# Swapping side chains on a minibinder for a cell wall hydrolase

The target was a cell wall hydrolase from Lachnospiraceae bacteria, possibly just one domain of it. Its site was a largely helical surface where tryptophans, isoleucines and a phenylalanine lay among acidic residues.

Target sequence: MFLDELVKEEQENDPNISTAVAQERISETDSTNIWWLSCTLYHECRSLNDEAQIAVASVIMNRVKSDKFPNTIFEVLIQPGQYAFVNDEIIWGEPDERAIKNAEYVYWNGSQISENVLFQAEFLQGSGVWKQIDNQYFCYE

Starting minibinder, 66 residues: GLTPAEKRRKELEPESRKEVERRGLPNVNENVVYVMAIVAAKGISVTEAVSIVAEKFARFLRLYLR

This is the structural model for those sequences.
């Protein structure tokens, strides 16, 4: 989605705001989404390599696009039993620069893995393994 | 039905929003308020929960916007 289209949509929702205010609201939304994603990468896989972090973020983005899951990053992350994000430990360890860069990369470029890969765990799930990266299995639904 | 924690979070969400507004915190949307309420539901004050989450978001922004 192009930034100009997003700005026009925001101005249609609130026609009295300037382009600069509309752009700020969009940036706020994106920065918050990247924050959620980077916190999740840091908590779930801060010790894993970049390929693994990109794959974890890619599963989240695949879920956002799947009709079997909620359609925003936040809602995917707060699904009961799915991510530690809603755990009492929220936790928020402050994401490091690597988690932020990997989250930002996937957020803007989209999933870097097959869209049918919807599961990630230290154990097998779903219908078959797409790939194992470090101690994580990435599995088809 | 709602778990006790989810019910407590829903009760604390308006208070968390009010605290964010009272402080004039920038770049805090409803999802961030939701998280502040989750932290408050762990048994700490809304004032403390808002401070913790706001500080973590600010530290993220300093790294992200560099």
């Amino acid at each position: 989605m192009f930034l100009d289209e997003l700005v026009k949509e925001e101005q249609e929702n609130d026609p009295n705001i300037s382009t600069a205010v509309a752009q700020e609201r969009i940036s706020e939304t994106d920065s918050t989404n990247i924050w959620w994603l980077s916190c999740t990468l840091y908590h779930e896989c801060r010790s894993l390599n970049d390929e693994a972090q990109i794959a974890v973020a890619s599963v989240i983005m695949n879920r956002v696009k799947s009709d079997k899951f909620p359609n925003t990053i936040f809602e995917v992350l707060i699904q009961p039993g799915q991510y530690a994000f809603v755990n009492d430990e929220i936790i928020w360890g402050e994401p490091d620069e690597r988690a932020i860069k990997n989250a930002e990369y996937v957020y803007w470029n989209g999933s870097q893995i097959s869209e049918n890969v919807l599961f990630q765990a230290e154990f097998l799930q779903g219908s078959g393994v797409w790939k194992q990266i470090d101690n994580q299995y990435f599995c088809y639904e | 039905g709602l778990t006790p924690a989810e019910k407590r979070r829903k009760e604390l969400e308006p208070e968390s929003r009010k605290e964010v507004e009272r402080r004039g915190l920038p770049n805090v949307n409803e999802n961030v308020v939701y998280v502040m309420a989750i932290v408050a539901a762990k048994g700490i004050s809304v004032t403390e929960a808002v401070s913790i989450v706001a500080e973590k978001f600010a530290r993220f922004l300093r790294l992200y916007l560099r």

Each mutant was made from, and compared with, the best design so far, called the parent. All structures and outcomes were computed, not measured.

## F57R

Phe57, in the binder's third helix, rested against target Trp35. Predicted affinity after F57R was about the same, and the parent was kept. Arginine still met Trp35 in a shifted pose, suggesting that its long stem could stand in for the ring.

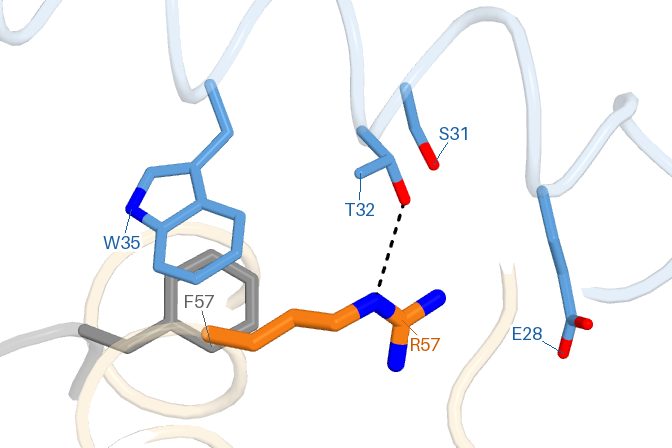
F57R near target Thr32 and Trp35, with the old side chain gray, the new one orange and target residues blue. The close-ups each come from a single predicted structure, whose polar contacts are dashed; the description keeps to bonds found in a majority of the models.

## F57M and Y64K

These swaps replaced Phe57, beside target Trp35, and third-helix Tyr64, which touched target Ser31, Ile34, Ile100 and Glu104. The takeaway was that predicted binding deteriorated sharply. Methionine kept the Trp35 contact, while lysine touched Glu104 and hydrogen-bonded to Ser31. A charge may have been unwelcome near the isoleucines, though neither swap was tested alone.

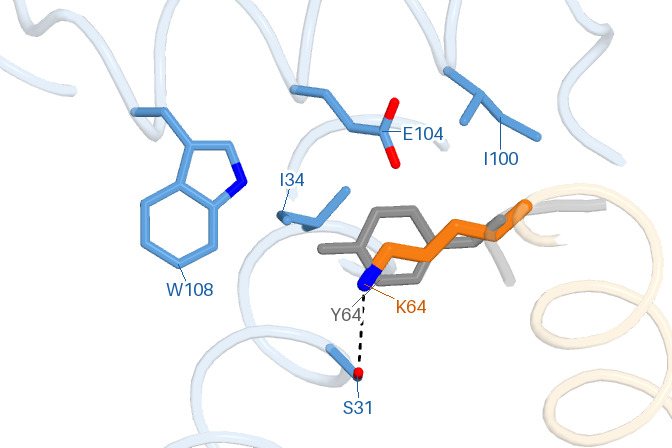
Y64K with target Ser31, Ile34, Ile100 and Glu104.

## Y64N and R66N

Binder Tyr64 covered the patch around target Ile100, and Arg66, in the binder's tail, formed a salt bridge with target Glu97. With both changed to asparagine, the binder was expected to bind far less tightly. The pose moved, Asn64 only grazed Ile100 and Glu104, and Asn66 found no lasting partner. Short, neutral amides probably replaced neither nonpolar surface nor charge.

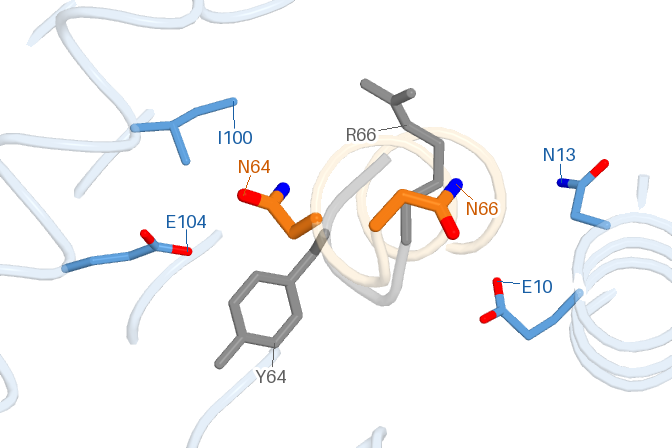
Y64N and R66N near target Ile100 and Glu104, with the parent overlaid on the new pose.

## Y64N and R66L

Asparagine again replaced Tyr64 beside target Ile100, while leucine replaced the arginine paired with target Glu97. Against the parent, the computed outcome was strongly negative. The binder could not be placed reliably, so no new contacts were available to explain the loss.

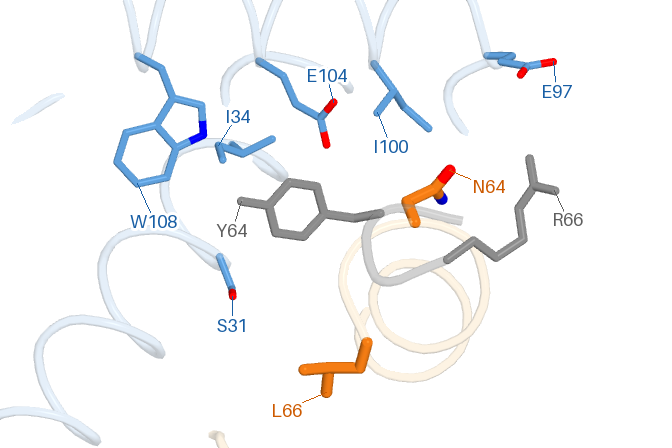
Y64N and R66L with target Glu97, Ile100 and Glu104.

## V35E and L61R

Val35, in the binder's second helix, nestled against target Trp36 and Phe74, while third-helix Leu61 only brushed target Ser31. According to the prediction, this mutant bound far worse than the parent. Its position was uncertain. Pressing glutamate's charge against aromatic rings was a plausible cause, but L61R may have contributed.

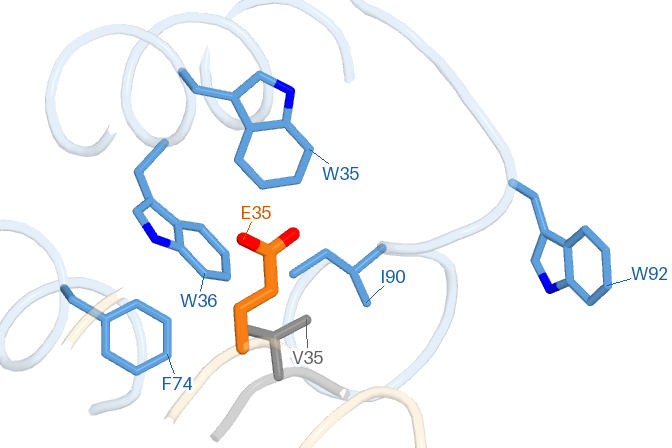
V35E with target Trp35, Trp36 and Phe74.

## F60V and Y64F

The binder's third-helix Phe60 sat among target Ile34, Trp35 and Ile100, and Tyr64 shared both isoleucines. With these swaps, the modelled interaction was severely undermined, and no dependable pose emerged. Valine may have been too small for the ring's space, although losing the tyrosine hydroxyl could also have mattered.

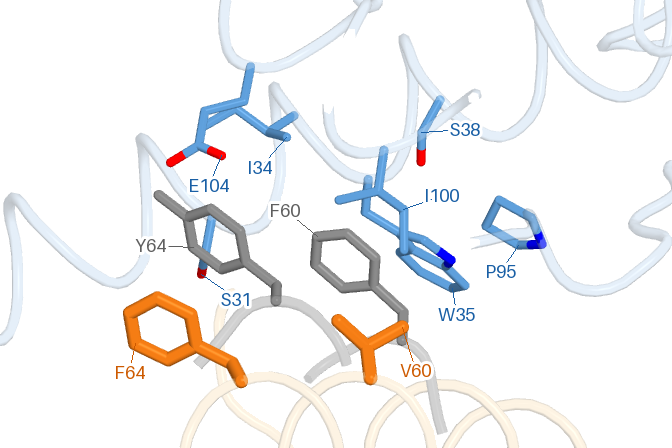
F60V and Y64F overlaid on the parent's pose, near target Ile34, Trp35 and Ile100.

## V28E

Val28, in a binder loop, scarcely reached target Glu28. Predicted affinity for V28E was essentially unaltered, so the parent stayed. The pose shifted and the new glutamate made no steady contact, presumably leaving its charge comfortably in water.

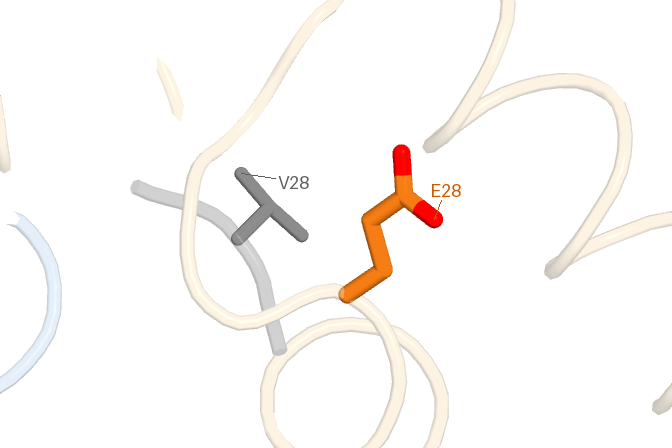
V28E with the parent overlaid on the new pose and no target residue close enough to draw.

## N31K and F60L

Second-helix Asn31 touched target Trp36 and Phe74, and binder Phe60 lay against target Ile34, Trp35 and Ile100. Here, computed binding deteriorated badly, leaving no trustworthy arrangement. Leucine perhaps filled the ring's space poorly, but its effect could not be separated from the lysine's.

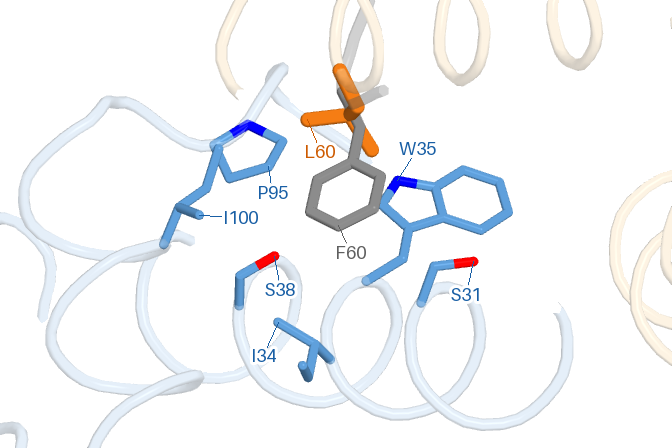
F60L overlaid on the parent's pose, near target Ile34, Trp35 and Ile100.

## R59N

Arg59, in the binder's third helix, formed a salt bridge with target Glu94. With R59N, the binder was expected to bind about as tightly, and the swap was not kept. Asparagine hydrogen-bonded to Glu94 in a shifted pose. That bond, along with new contacts elsewhere, may have offset the lost charge pair.

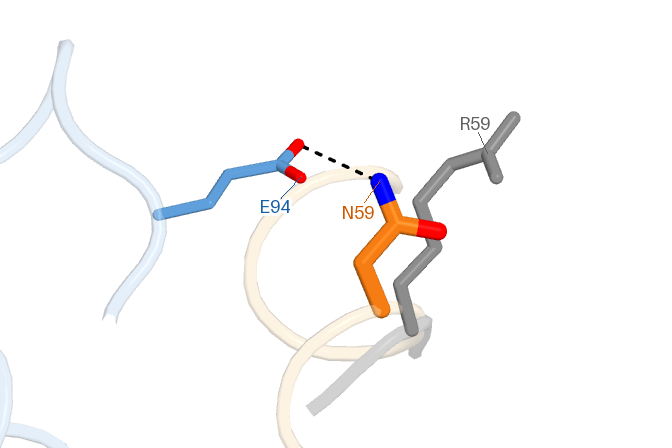
R59N beside target Glu94, with the parent overlaid on the new pose.

## V53I and Y64K

Third-helix Val53 just skimmed target Trp35, while binder Tyr64 spanned target Ser31, Ile34, Ile100 and Glu104. The computed comparison came out heavily against this mutant. In an altered pose, isoleucine reached Trp35 and lysine touched only Glu104. Y64K had now appeared in two poor mutants, which made it a suspect without proving it responsible.

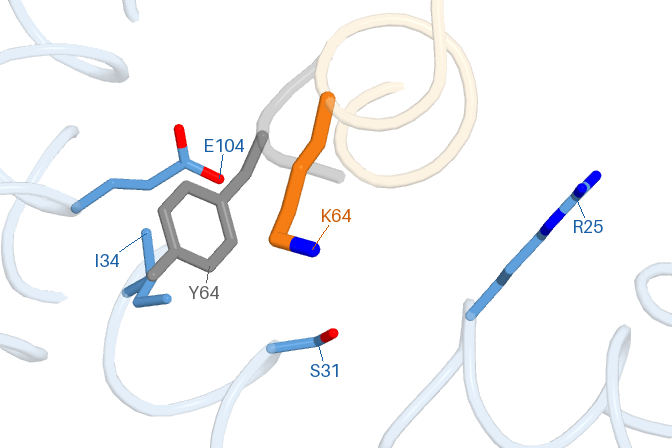
Y64K near target Ser31, Ile34 and Glu104, with the parent overlaid on the new pose.

## Y34F and F60L

The binder's second-helix Tyr34 leaned on target Phe74 and Ile78, and its Phe60 on the cluster around target Trp35. The mutant was predicted to bind far worse than the parent and had no reliable placement. The recurrence of F60L hinted that position 60 needed its ring, though Y34F was not ruled out.

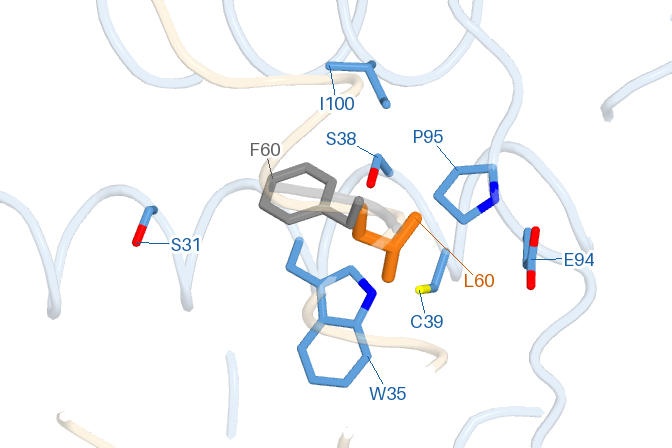
F60L overlaid on the parent's pose, near target Trp35, Pro95 and Ile100.

## K42I and R59M

Second-helix Lys42 hydrogen-bonded to the backbone of target Asp88, and binder Arg59 paired with target Glu94. These swaps greatly weakened the predicted interaction, and the pose was unresolved. Removing two positive charges facing acidic loop residues was probably costly, especially as neither new side chain could donate a hydrogen bond.

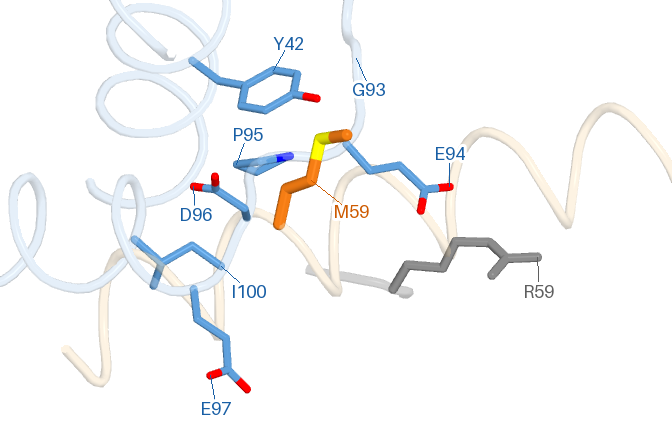
R59M overlaid on the parent's pose, near target Glu94, Asp96 and Glu97.

## Y64L

This swap replaced binder Tyr64, the ring against target Ser31, Ile34, Ile100 and Glu104. Predicted affinity for Y64L improved, and the mutant became the parent.

Leucine kept only the Glu104 contact, but binder Ile38, Val53 and Leu63 gained contacts with target Val86, Trp35 and Glu97, respectively. A smaller nonpolar residue may have let the helices settle more snugly. Lost tyrosine contacts alone therefore seemed unlikely to explain the lysine and asparagine mutants, where polarity or the accompanying swaps were better candidates.

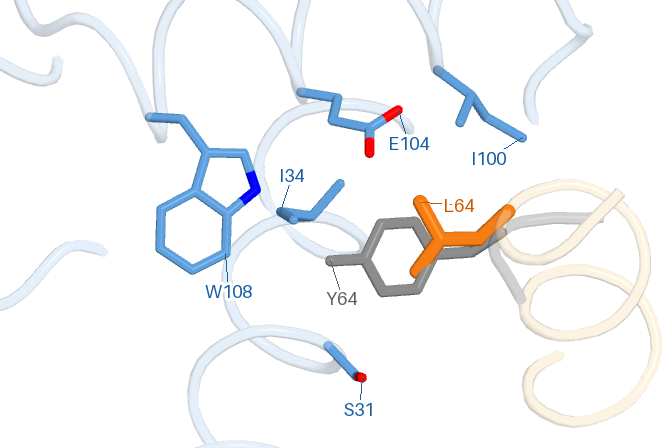
Y64L with target Ser31, Ile34, Ile100 and Glu104.

## K42F and L64I

In the new parent, Lys42 only grazed target Asp88, and Leu64 touched target Glu104. The upshot was a steep drop in predicted binding. Phenylalanine met target Asp88 and Ile90, but isoleucine made only glancing contacts, and binder Leu63 and Arg66 both lost hold of target Glu97. Isoleucine's branching near the backbone may have fitted poorly, or the missing lysine charge may have mattered.

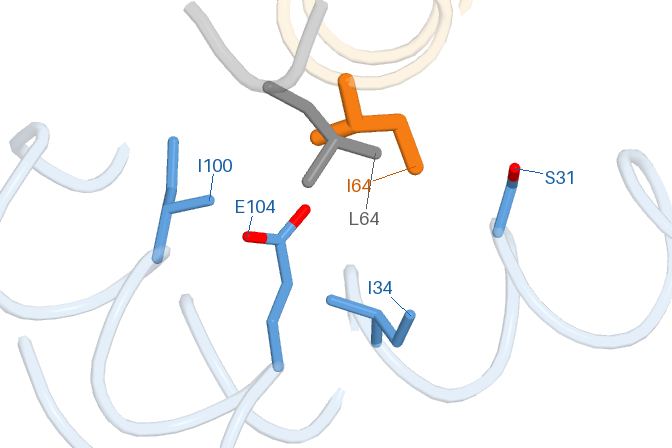
L64I with target Ser31, Ile34, Ile100 and Glu104.

## G43L

Gly43, in the loop between the binder's second and third helices, had no regular target partner. With G43L, the binder was expected to bind much less tightly, and its placement became uncertain. Contacts did not explain this. Glycine permits backbone angles that strain other residues, so leucine may have distorted the turn.

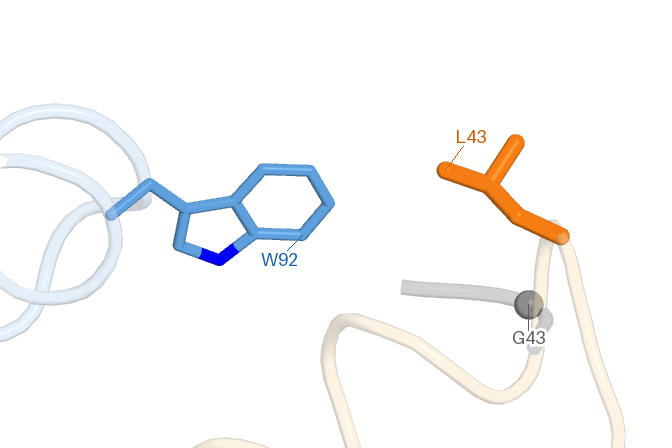
G43L overlaid on the parent's pose, near target Trp92.

## F60Y

This swap added a hydroxyl to binder Phe60, amid target Ile34, Trp35 and Ile100. Relative to the parent, the computed outcome was negative. Tyrosine kept those contacts and hydrogen-bonded to the backbone of target Ser31 and Trp35, but the pose shifted and binder Ile38 and Phe57 lost contacts. The new bonds apparently did not repay the cost of accommodating the hydroxyl.

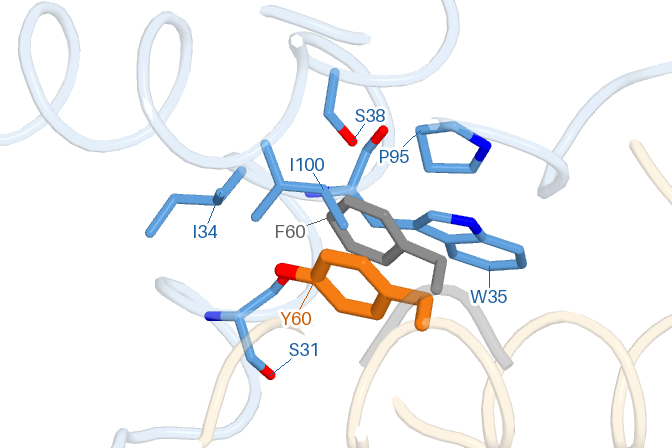
F60Y near target Ser31, Ile34, Trp35 and Ile100, with the parent overlaid on the new pose.

## N31E and I52K

Binder Asn31 lay against target Trp36 and Phe74, while third-helix Ile52 touched target Trp92. According to the prediction, this mutant bound better than the parent, and both swaps were kept.

Glutamate retained both aromatic neighbors and added a hydrogen bond to Trp36, whose ring NH is a natural partner for a carboxylate. Lysine made no persistent target contact. The new bond was a plausible source of the gain, but neither swap could be credited alone.

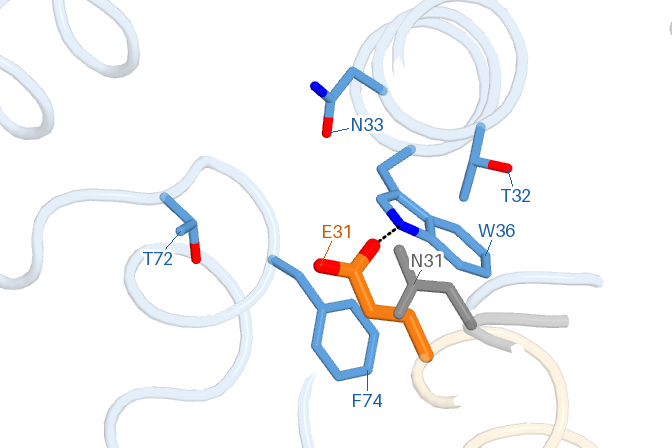
N31E with target Asn33, Trp36 and Phe74.

## The final design and what this target wants

The best design carried Y64L, N31E and I52K. It was predicted to bind far better than the start, with a confidently modelled interface.

Final sequence: GLTPAEKRRKELEPESRKEVERRGLPNVNEEVVYVMAIVAAKGISVTEAVSKVAEKFARFLRLLLR

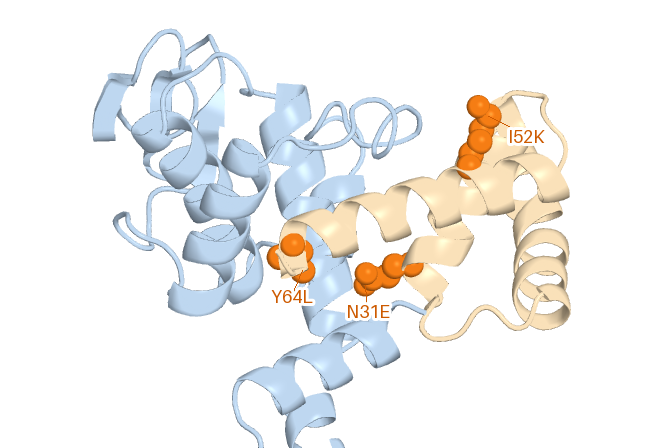
The final complex, with the target pale blue, the binder pale orange and the side chains changed by N31E, I52K and Y64L as orange spheres.

The predictions favored a nonpolar center. Binder Phe60 sat among target Ile34, Trp35 and Ile100, where phenylalanine outperformed tyrosine. Binder Val32, Tyr34, Val35, Val53 and Phe57 covered target Trp35, Trp36 and Phe74, although position 57 also tolerated arginine. Leucine was preferred at binder position 64, beside target Glu104.

Around that center, they favored matched polar partners. Binder Lys42 formed a salt bridge with target Asp88, binder Lys56 and Arg59 with target Glu94, and binder Arg66 with target Glu97, though a hydrogen-bonding asparagine sufficed at 59. Binder Glu31, introduced together with Lys52, hydrogen-bonded to target Trp36.

The clearest things to avoid were leucine in place of the binder's Gly43 and a hydroxyl on its Phe60. With less certainty, because the swaps came in pairs, the predictions also disfavored smaller side chains at binder position 60, polar residues or isoleucine at 64, a charge at 35, and loss of the positive charge at 42 or 66.